Designing a minibinder for a DjlA N-terminal domain protein

How can a small protein cover a greasy surface and also satisfy the charged groups around it? Burying nonpolar side chains releases water, but burying a charge without a partner is costly. Our target, the co-chaperone DjlA N-terminal domain-containing protein from Imperialibacter, poses this problem with a largely helical site that mixes leucines and aromatic rings with acidic and basic residues. Every structure and binding outcome here is computed, and none comes from an assay.

Target sequence: MDYVLRKQISLLIELALSDNKFDLSEKAYLMKFASSRGAKNAEVARMINNPTPTGSLEMLNLTQKMELMLSCGRVVVADGVVEPEEQTFMYEVAKKMGFKKGVVDYLLKNVTTLPETELKEGFLAFAG

The starting binder, with 64 residues and two helices: MSARERKRKLLEAAAEAYRRLERAARRESDEESRFIISGMLVIVSYLVPRVLRRIERREREERQ

Here is the predicted structure of the unmutated complex.
């Protein structure tokens, strides 16, 4: 398995386990995703059973980090409801990118009401 | 808001997220960065089913 694919799979496993709700349907989805990209099912199963920390996403530049955070935030708030497990997911993503914890609260409060330019300016206060 | 409308809003947000992340990946000159950014579509792909199941759960609860 190539390094970047392994990192992606490890990240997904870590995020899926963050709310303690990694069920059989989610495992099946992850297995399909990984196999479609060339991973061996046995190796992915071992990673699920022996999860390791993925390290950080700090190598992304600020523009890339903001695009990912905005994309996740817009999906999470799409129907006007945010569940605690969705917030936990966002906190883990933000942590891996090196943002301060408050960035998630800022984003979820403002993503539907502020122009994107103003949103991005506010993100700078949370860059680490 | 109806469950149908909530699902439509979710799919619109997901489609826009995919377009933006793919566009960001195509702008990268570095192949590893391109691969990592397009892999971040995986994070969005993980979220969408969770939000969809939440919408469907609330729809069932509203029928009771």
């Amino acid at each position: 398995m190539d390094y970047v694919l392994r990192k992606q799979i490890s990240l997904l496993i870590e995020l899926a386990l963050s709310d303690n709700k990694f069920d059989l349907s989610e495992k099946a989805y992850l297995m399909k995703f990984a196999s479609s990209r060339g991973a061996k099912n046995a190796e992915v199963a071992r990673m699920i059973n022996n999860p390791t920390p993925t390290g950080s996403l700090e190598m992304l530049n600020l523009t890339q980090k903001m695009e990912l955070m905005l994309s996740c935030g817009r999906v999470v708030v799409a129907d006007g409801v945010v569940e605690p497990e969705e917030q936990t997911f966002m906190y883990e993503v933000a942590k891996k990118m090196g943002f301060k914890k408050g960035v998630v609260d800022y984003l979820l409060k403002n993503v539907t009401t502020l122009p994107e330019t103003e949103l991005k300016e506010g993100f700078l206060a949370f860059a680490g | 808001m109806s469950a149908r409308e909530r699902k439509r809003k979710l799919l619109e947000a997901a489609a826009e997220a995919y377009r933006r992340l793919e566009r960001a990946a195509r702008r990268e000159s570095d192949e590893e960065s391109r691969f990592i950014i397009s892999g971040m579509l995986v994070i969005v792909s993980y979220l969408v089913p969770r939000v969809l199941r939440r919408i469907e759960r609330r729809e069932r609860e509203e029928r009771q």

Each candidate is made from, and compared with, the parent sequence, meaning the best design so far. All mutations are in the binder.

Candidate 1. What happens with lysine in place of Val42, methionine in place of Arg54 and threonine in place of Ile55? Prediction: the set is computed to be strongly unfavorable. In the parent, Val42 rests on target Leu12 and Phe33, Arg54 forms salt bridges with target Asp79 and Glu86, and Ile55 lies against Asp79. No reliable bound structure emerges. Plausible causes are the charge added beside nonpolar residues and the charge removed from an acidic patch.

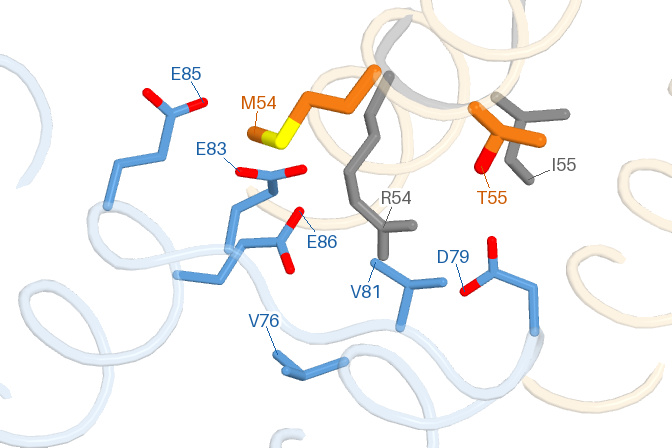
Methionine in place of Arg54 and threonine in place of Ile55 are overlaid on the parent's pose near target Asp79 and Glu86, with old side chains gray, new ones orange and target residues blue. In every panel, a dashed line is a polar contact in that particular model; the discussion ignores those that don't recur across predictions.

Candidate 2. What about leucine in place of Ala14, valine in place of Ile43 and isoleucine in place of Arg53? Prediction: this is predicted to be severely damaging. Ala14 only grazes target Val75, Ile43 nestles among target Leu11, Leu68 and Phe89, and Arg53 pairs with target Glu26. The candidate cannot be placed with confidence. Valine, a carbon shorter, may underfill the pocket, although the other mutations could share the blame.

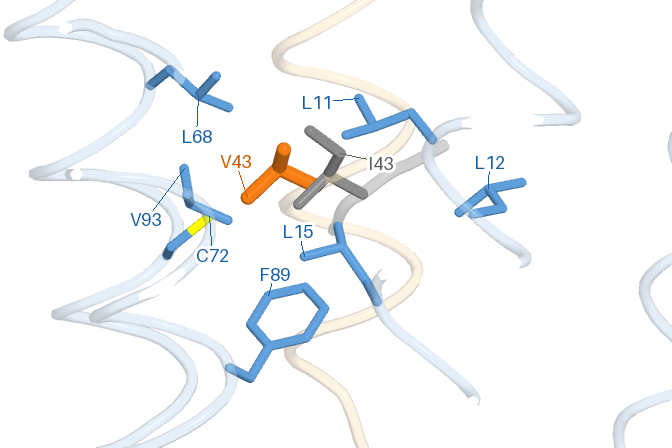
Valine in place of Ile43 is overlaid on the parent's pose among target Leu11, Leu68 and Phe89.

Candidate 3. How does the binder fare with isoleucine in place of Arg20 and histidine in place of Leu21? Prediction: the pair is computed to be unfavorable. Arg20 forms salt bridges with target Glu67 and Glu116, whereas isoleucine hardly reaches Glu67. Histidine keeps leucine's packing against target Glu67 and Leu68, and adds hydrogen bonds to Ser71 and the Glu67 backbone. These apparently fail to repay the losses, which include binder Ile43's contact with target Leu68.

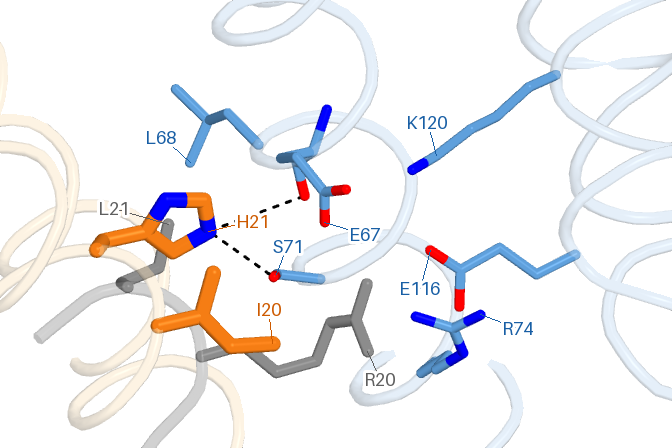
Isoleucine in place of Arg20 and histidine in place of Leu21 appear with target Glu67, Leu68, Ser71 and Glu116.

Candidate 4. What follows from aspartate in place of Ile36, leucine in place of Gly39 and glutamate in place of Arg53? Prediction: the combination is predicted to be highly advantageous. Glycine, lacking a side chain, merely brushes target Gln8, while leucine fits against Gln8, Leu11 and Ser56. Asp36 settles on target Leu60, which isoleucine only skims. Glu53 gives up the salt bridge to target Glu26, so that pairing appears dispensable here. Filling the space at position 39 is an attractive explanation, but no candidate isolates it. All three mutations enter the parent sequence.

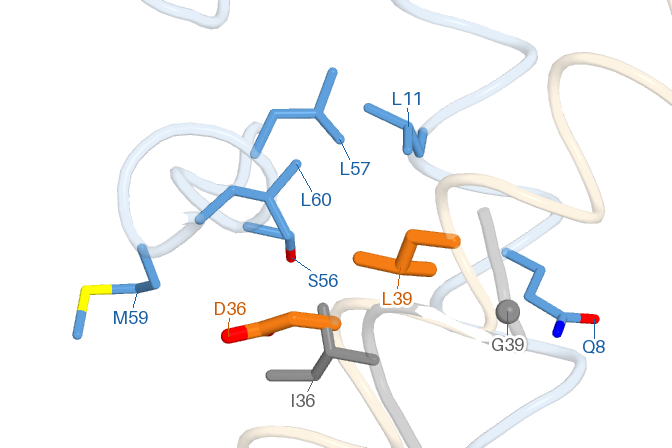
Leucine in place of Gly39 and aspartate in place of Ile36 appear near target Gln8, Leu11, Ser56 and Leu60, with the old binder overlaid on the new pose.

Candidate 5. What should we expect from glutamate in place of Arg20, tyrosine in place of Phe35 and isoleucine in place of Val48? Prediction: together they are computed to be very unfavorable. The parent's Phe35 lies on target Val4 and Lys7, and its Val48 on target Val75. The candidate has no trustworthy pose. Reversing the charge at position 20 might suit target Arg74 and Lys120, but would probably repel the former partners Glu67 and Glu116. The added bulk at 35 and 48 may also matter.

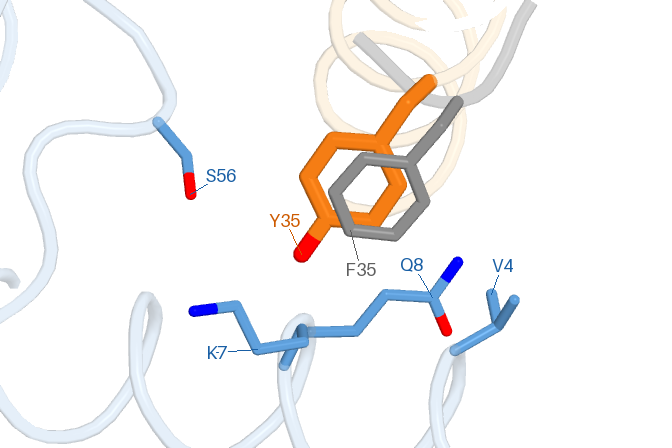
Tyrosine in place of Phe35 is overlaid on the parent's pose beside target Val4 and Lys7.

Candidate 6. What comes of isoleucine in place of Leu39, glutamate in place of Tyr46 and histidine in place of Arg54? Prediction: these are predicted to be heavily damaging. Tyr46 occupies a pocket lined by target Leu12, Ala16, Tyr29, Leu30, Phe33 and Phe89, an unlikely home for a carboxylate. Histidine lacks arginine's reach and dependable charge for target Asp79 and Glu86, and isoleucine changes the shape presented to target Leu11. With no dependable model of this complex, these remain inferences.

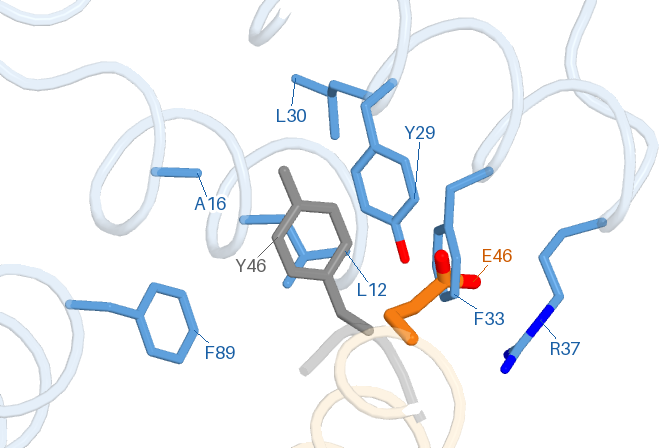
Glutamate in place of Tyr46 is overlaid on the parent's pose among target Leu12, Tyr29, Phe33 and Phe89.

Candidate 7. And with proline in place of Asp36, phenylalanine in place of Tyr46 and proline in place of Arg54? Prediction: the result is computed to be unfavorable. Phe46 retains target Leu12, Ala16 and Tyr29 but loses Leu30, Phe33 and Phe89. Pro54 touches target Glu83, without arginine's salt bridges or its hydrogen bonds to the backbone of Val76 and Val81. Pro36 still meets target Leu60. Proline can also disturb a helix, so several causes are possible.

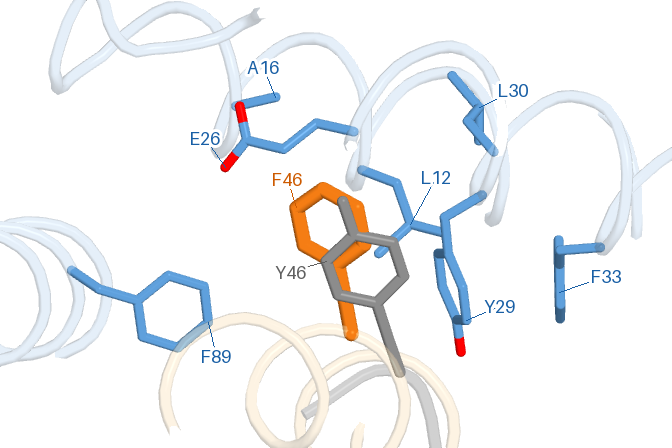
Phenylalanine in place of Tyr46 is shown with target Leu12, Ala16, Tyr29 and Phe89.

Candidate 8. What is the effect of glycine in place of Arg6, threonine in place of Ala17 and isoleucine in place of Arg50? Prediction: this candidate is predicted to be damaging to binding. Gly6 nearly loses touch with target Asp79, while Thr17 meets target Ser71 as alanine does. Ile50 forfeits arginine's salt bridge to target Glu26 and its packing on Tyr29. A short nonpolar side chain probably offers little to that acidic neighborhood.

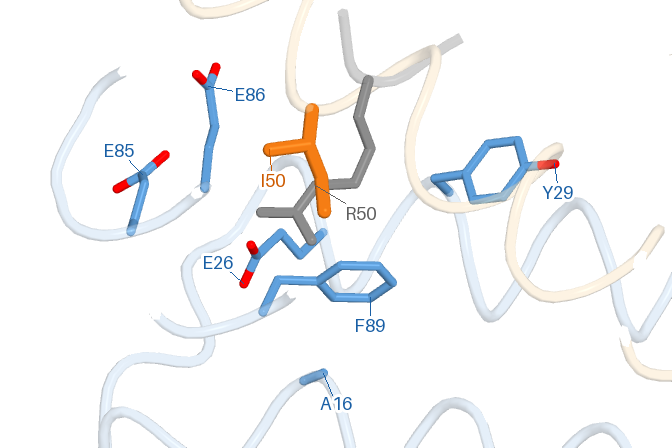
Isoleucine in place of Arg50 is shown with target Glu26, Tyr29, Glu85 and Glu86.

Candidate 9. What about phenylalanine in place of Leu21 and arginine in place of Glu32? Prediction: the pair is computed to be favorable. In the current parent, Leu21 packs only against target Glu67, whereas the broader ring covers Leu68 and Ser71 too. Glu32 has no lasting contact, and Arg32 just brushes target Met59. Binder Asp36 also gains a hydrogen bond to the backbone of target Leu57, and binder Glu28 to target Gln64. Fuller packing may contribute, but the mutations are not tested separately. Both are carried forward.

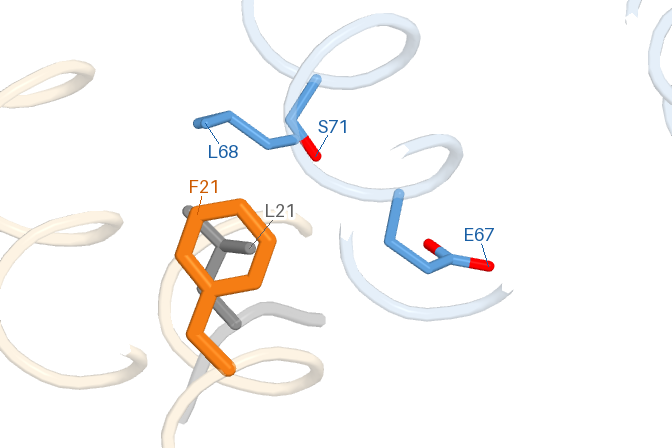
Phenylalanine in place of Leu21 is shown with target Glu67, Leu68 and Ser71.

Candidate 10. How do leucine in place of Arg20, alanine in place of Val48 and serine in place of Pro49 fare? Prediction: they are predicted to be damaging. Leu20 cannot keep the salt bridges to target Glu67 and Glu116. Position 48 stays marginal to target Val75, and Ser49 meets target Tyr29 more fully than proline does. As in candidate 3, losing Arg20 is a likely cost, even though it sits near the target's positive Arg74 and Lys120.

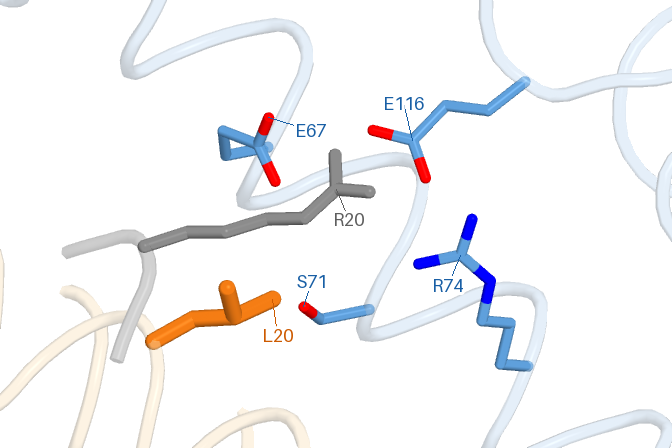
Leucine in place of Arg20 is shown with target Glu67, Arg74 and Glu116.

Candidate 11. What happens with lysine in place of Ser33 and leucine in place of Ser45? Prediction: the pair is predicted to be tolerated, with essentially no change. Lys33 lies along target Met59, which serine scarcely reaches, and position 45 only skims target Phe33 either way. Both positions seem peripheral, and the parent sequence stays.

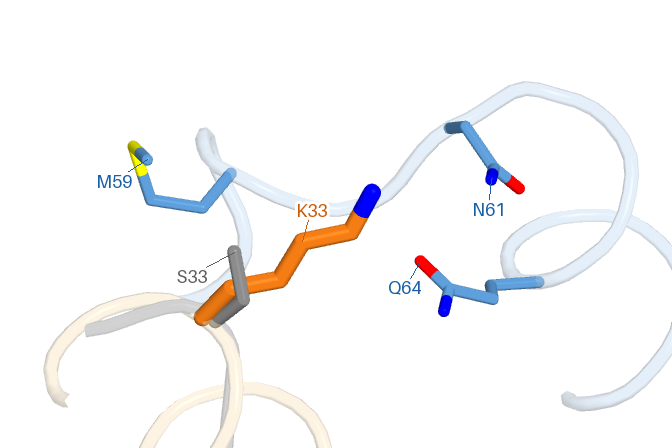
Lysine in place of Ser33 is shown with target Met59, Asn61 and Gln64.

Candidate 12. What if lysine in place of Ser33 comes with leucine in place of Ser38? Prediction: this is computed to be about neutral. Lys33 again meets target Met59, and neither residue at 38 holds a steady contact. A greasy side chain presumably earns little without a surface to cover. Neither mutation is kept.

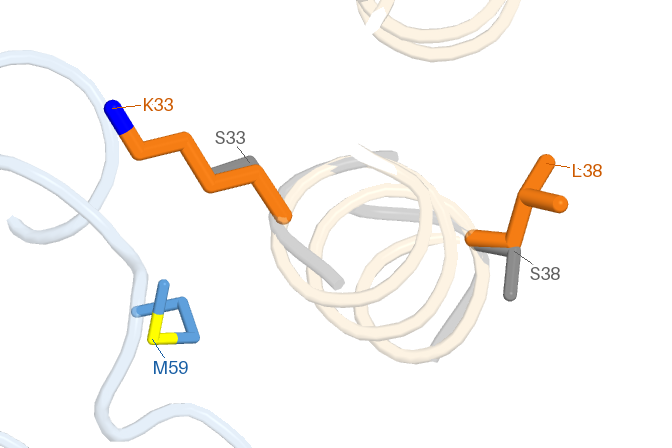
Lysine in place of Ser33 and leucine in place of Ser38 are shown with target Met59.

Candidate 13. What follows from lysine in place of Arg6 and glycine in place of Glu31? Prediction: the change is computed to be unfavorable. Lysine rests on target Asp79 as arginine does, and position 31 has no stable partner before or after, so the local contacts do not explain the result. Glycine may loosen the start of the second helix, which would fit binder Asp36 losing its hold on target Leu57.

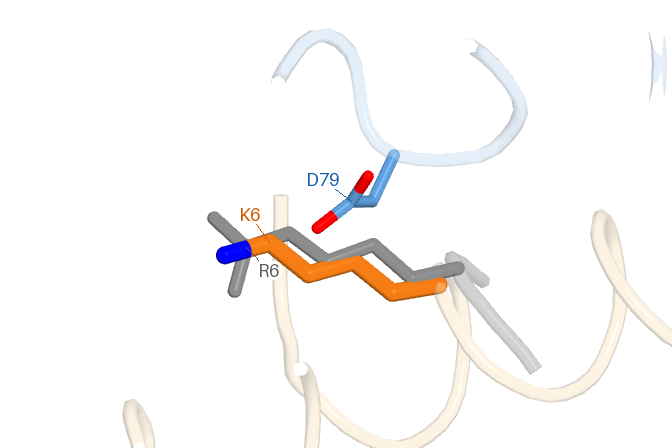
Lysine in place of Arg6 is shown with target Asp79.

Candidate 14. What comes of glutamate in place of Asp36, methionine in place of Ile37 and glutamine in place of Arg50? Prediction: the set is predicted to be severely damaging. Asp36 hydrogen-bonds to the backbone of the target loop at Leu57, Glu58 and Met59. Glutamate has the same charge yet loses those bonds, suggesting that length matters. Met37 also gives up isoleucine's contact with target Gln64, and Gln50 keeps target Tyr29 but loses the salt bridge to Glu26.

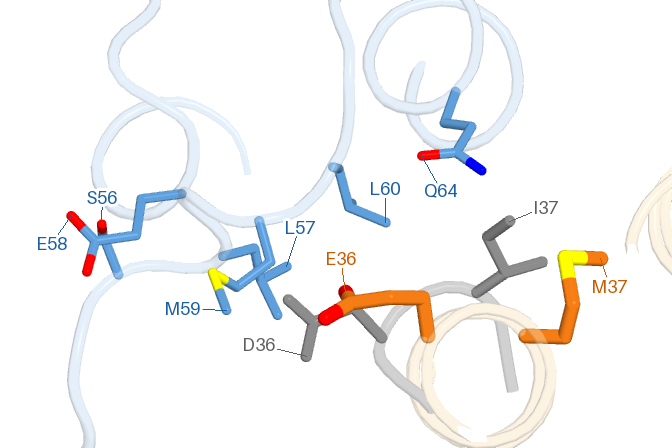
Glutamate in place of Asp36 and methionine in place of Ile37 appear with target Leu57, Glu58, Met59 and Gln64.

Candidate 15. What should we expect from serine in place of Arg32 and leucine in place of Ile43? Prediction: the pair is computed to be strongly unfavorable. Ser32 loses only a faint contact with target Met59. Leu43 retains target Leu11 and Leu68 but misses Leu15 and Phe89, and binder Asp36 slips from target Leu57. Leucine and isoleucine are isomers, so this pocket may be sensitive to branching, though an effect from position 32 cannot be excluded.

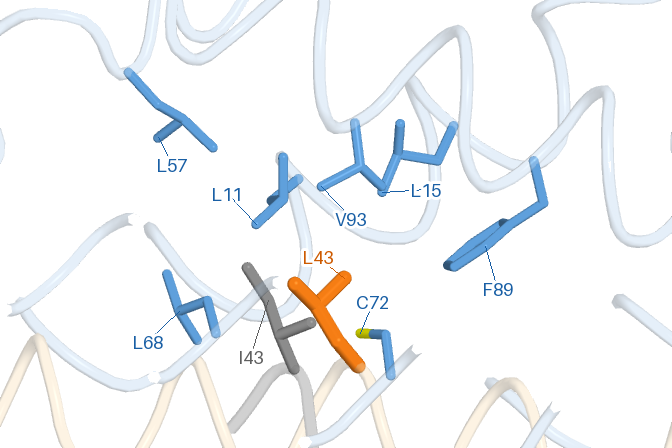
Leucine in place of Ile43 is shown among target Leu11, Leu15, Leu68 and Phe89.

Candidate 16. How does the binder fare with valine in place of Phe21 and asparagine in place of Asp36? Prediction: these mutations are predicted to be highly damaging. Valine loses the ring's contacts with target Glu67, Leu68 and Ser71. Asn36 stays on target Leu60 but hydrogen-bonds to Gln64 instead of the loop backbone. A neutral amide is probably a poorer partner than a carboxylate for backbone NH groups, and either loss could drive the outcome.

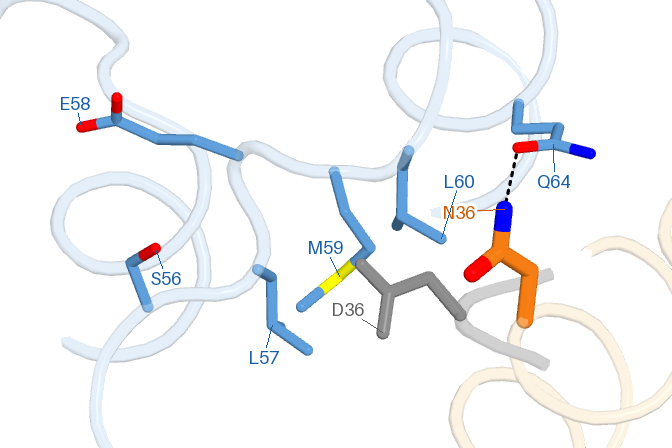
Asparagine in place of Asp36 is shown with target Leu57, Glu58, Met59, Leu60 and Gln64.

The best design overall is candidate 9, predicted to bind far better than the start. It carries Asp36, Leu39 and Glu53 from candidate 4, together with Phe21 and Arg32.

Final sequence: MSARERKRKLLEAAAEAYRRFERAARRESDERSRFDISLMLVIVSYLVPRVLERIERREREERQ

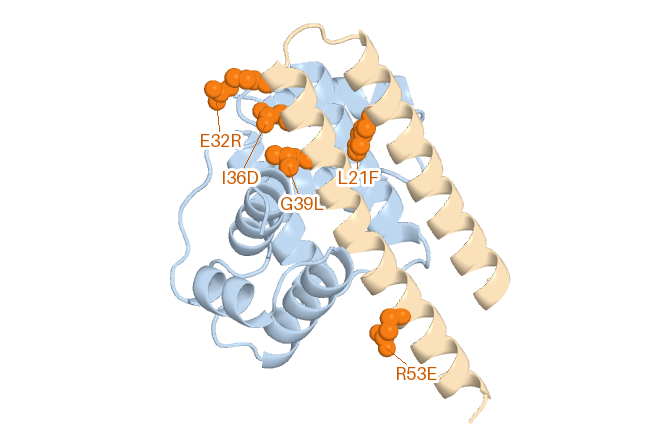
The whole final complex shows the target in pale blue and the binder in pale orange, with side chains that differ from the start as orange spheres.

What, then, does this target want? Because mutations always come in groups, the preference at any one position is an inference. The predictions favor a closely fitted nonpolar core on the binder's second helix: Leu39 against target Leu11, Ile43 against target Leu15 and Phe89, Tyr46 in the aromatic pocket, and the unvaried Leu47 against target Cys72 and Val76. On the first helix, they favor a broad ring at 21, over target Leu68.

Around that core, the predictions favor a short carboxylate at binder position 36 for the target's loop backbone, and long positive side chains for its acids: Arg20 for target Glu67 and Glu116, Arg50 for target Glu26, and Arg54 for target Asp79 and Glu86. Binder positions 33, 38 and 45 appear more forgiving. The predictions argue against putting charge at 42 or 46, removing those arginines, shrinking Phe21, or assuming that a close chemical relative can stand in for Asp36 or Ile43.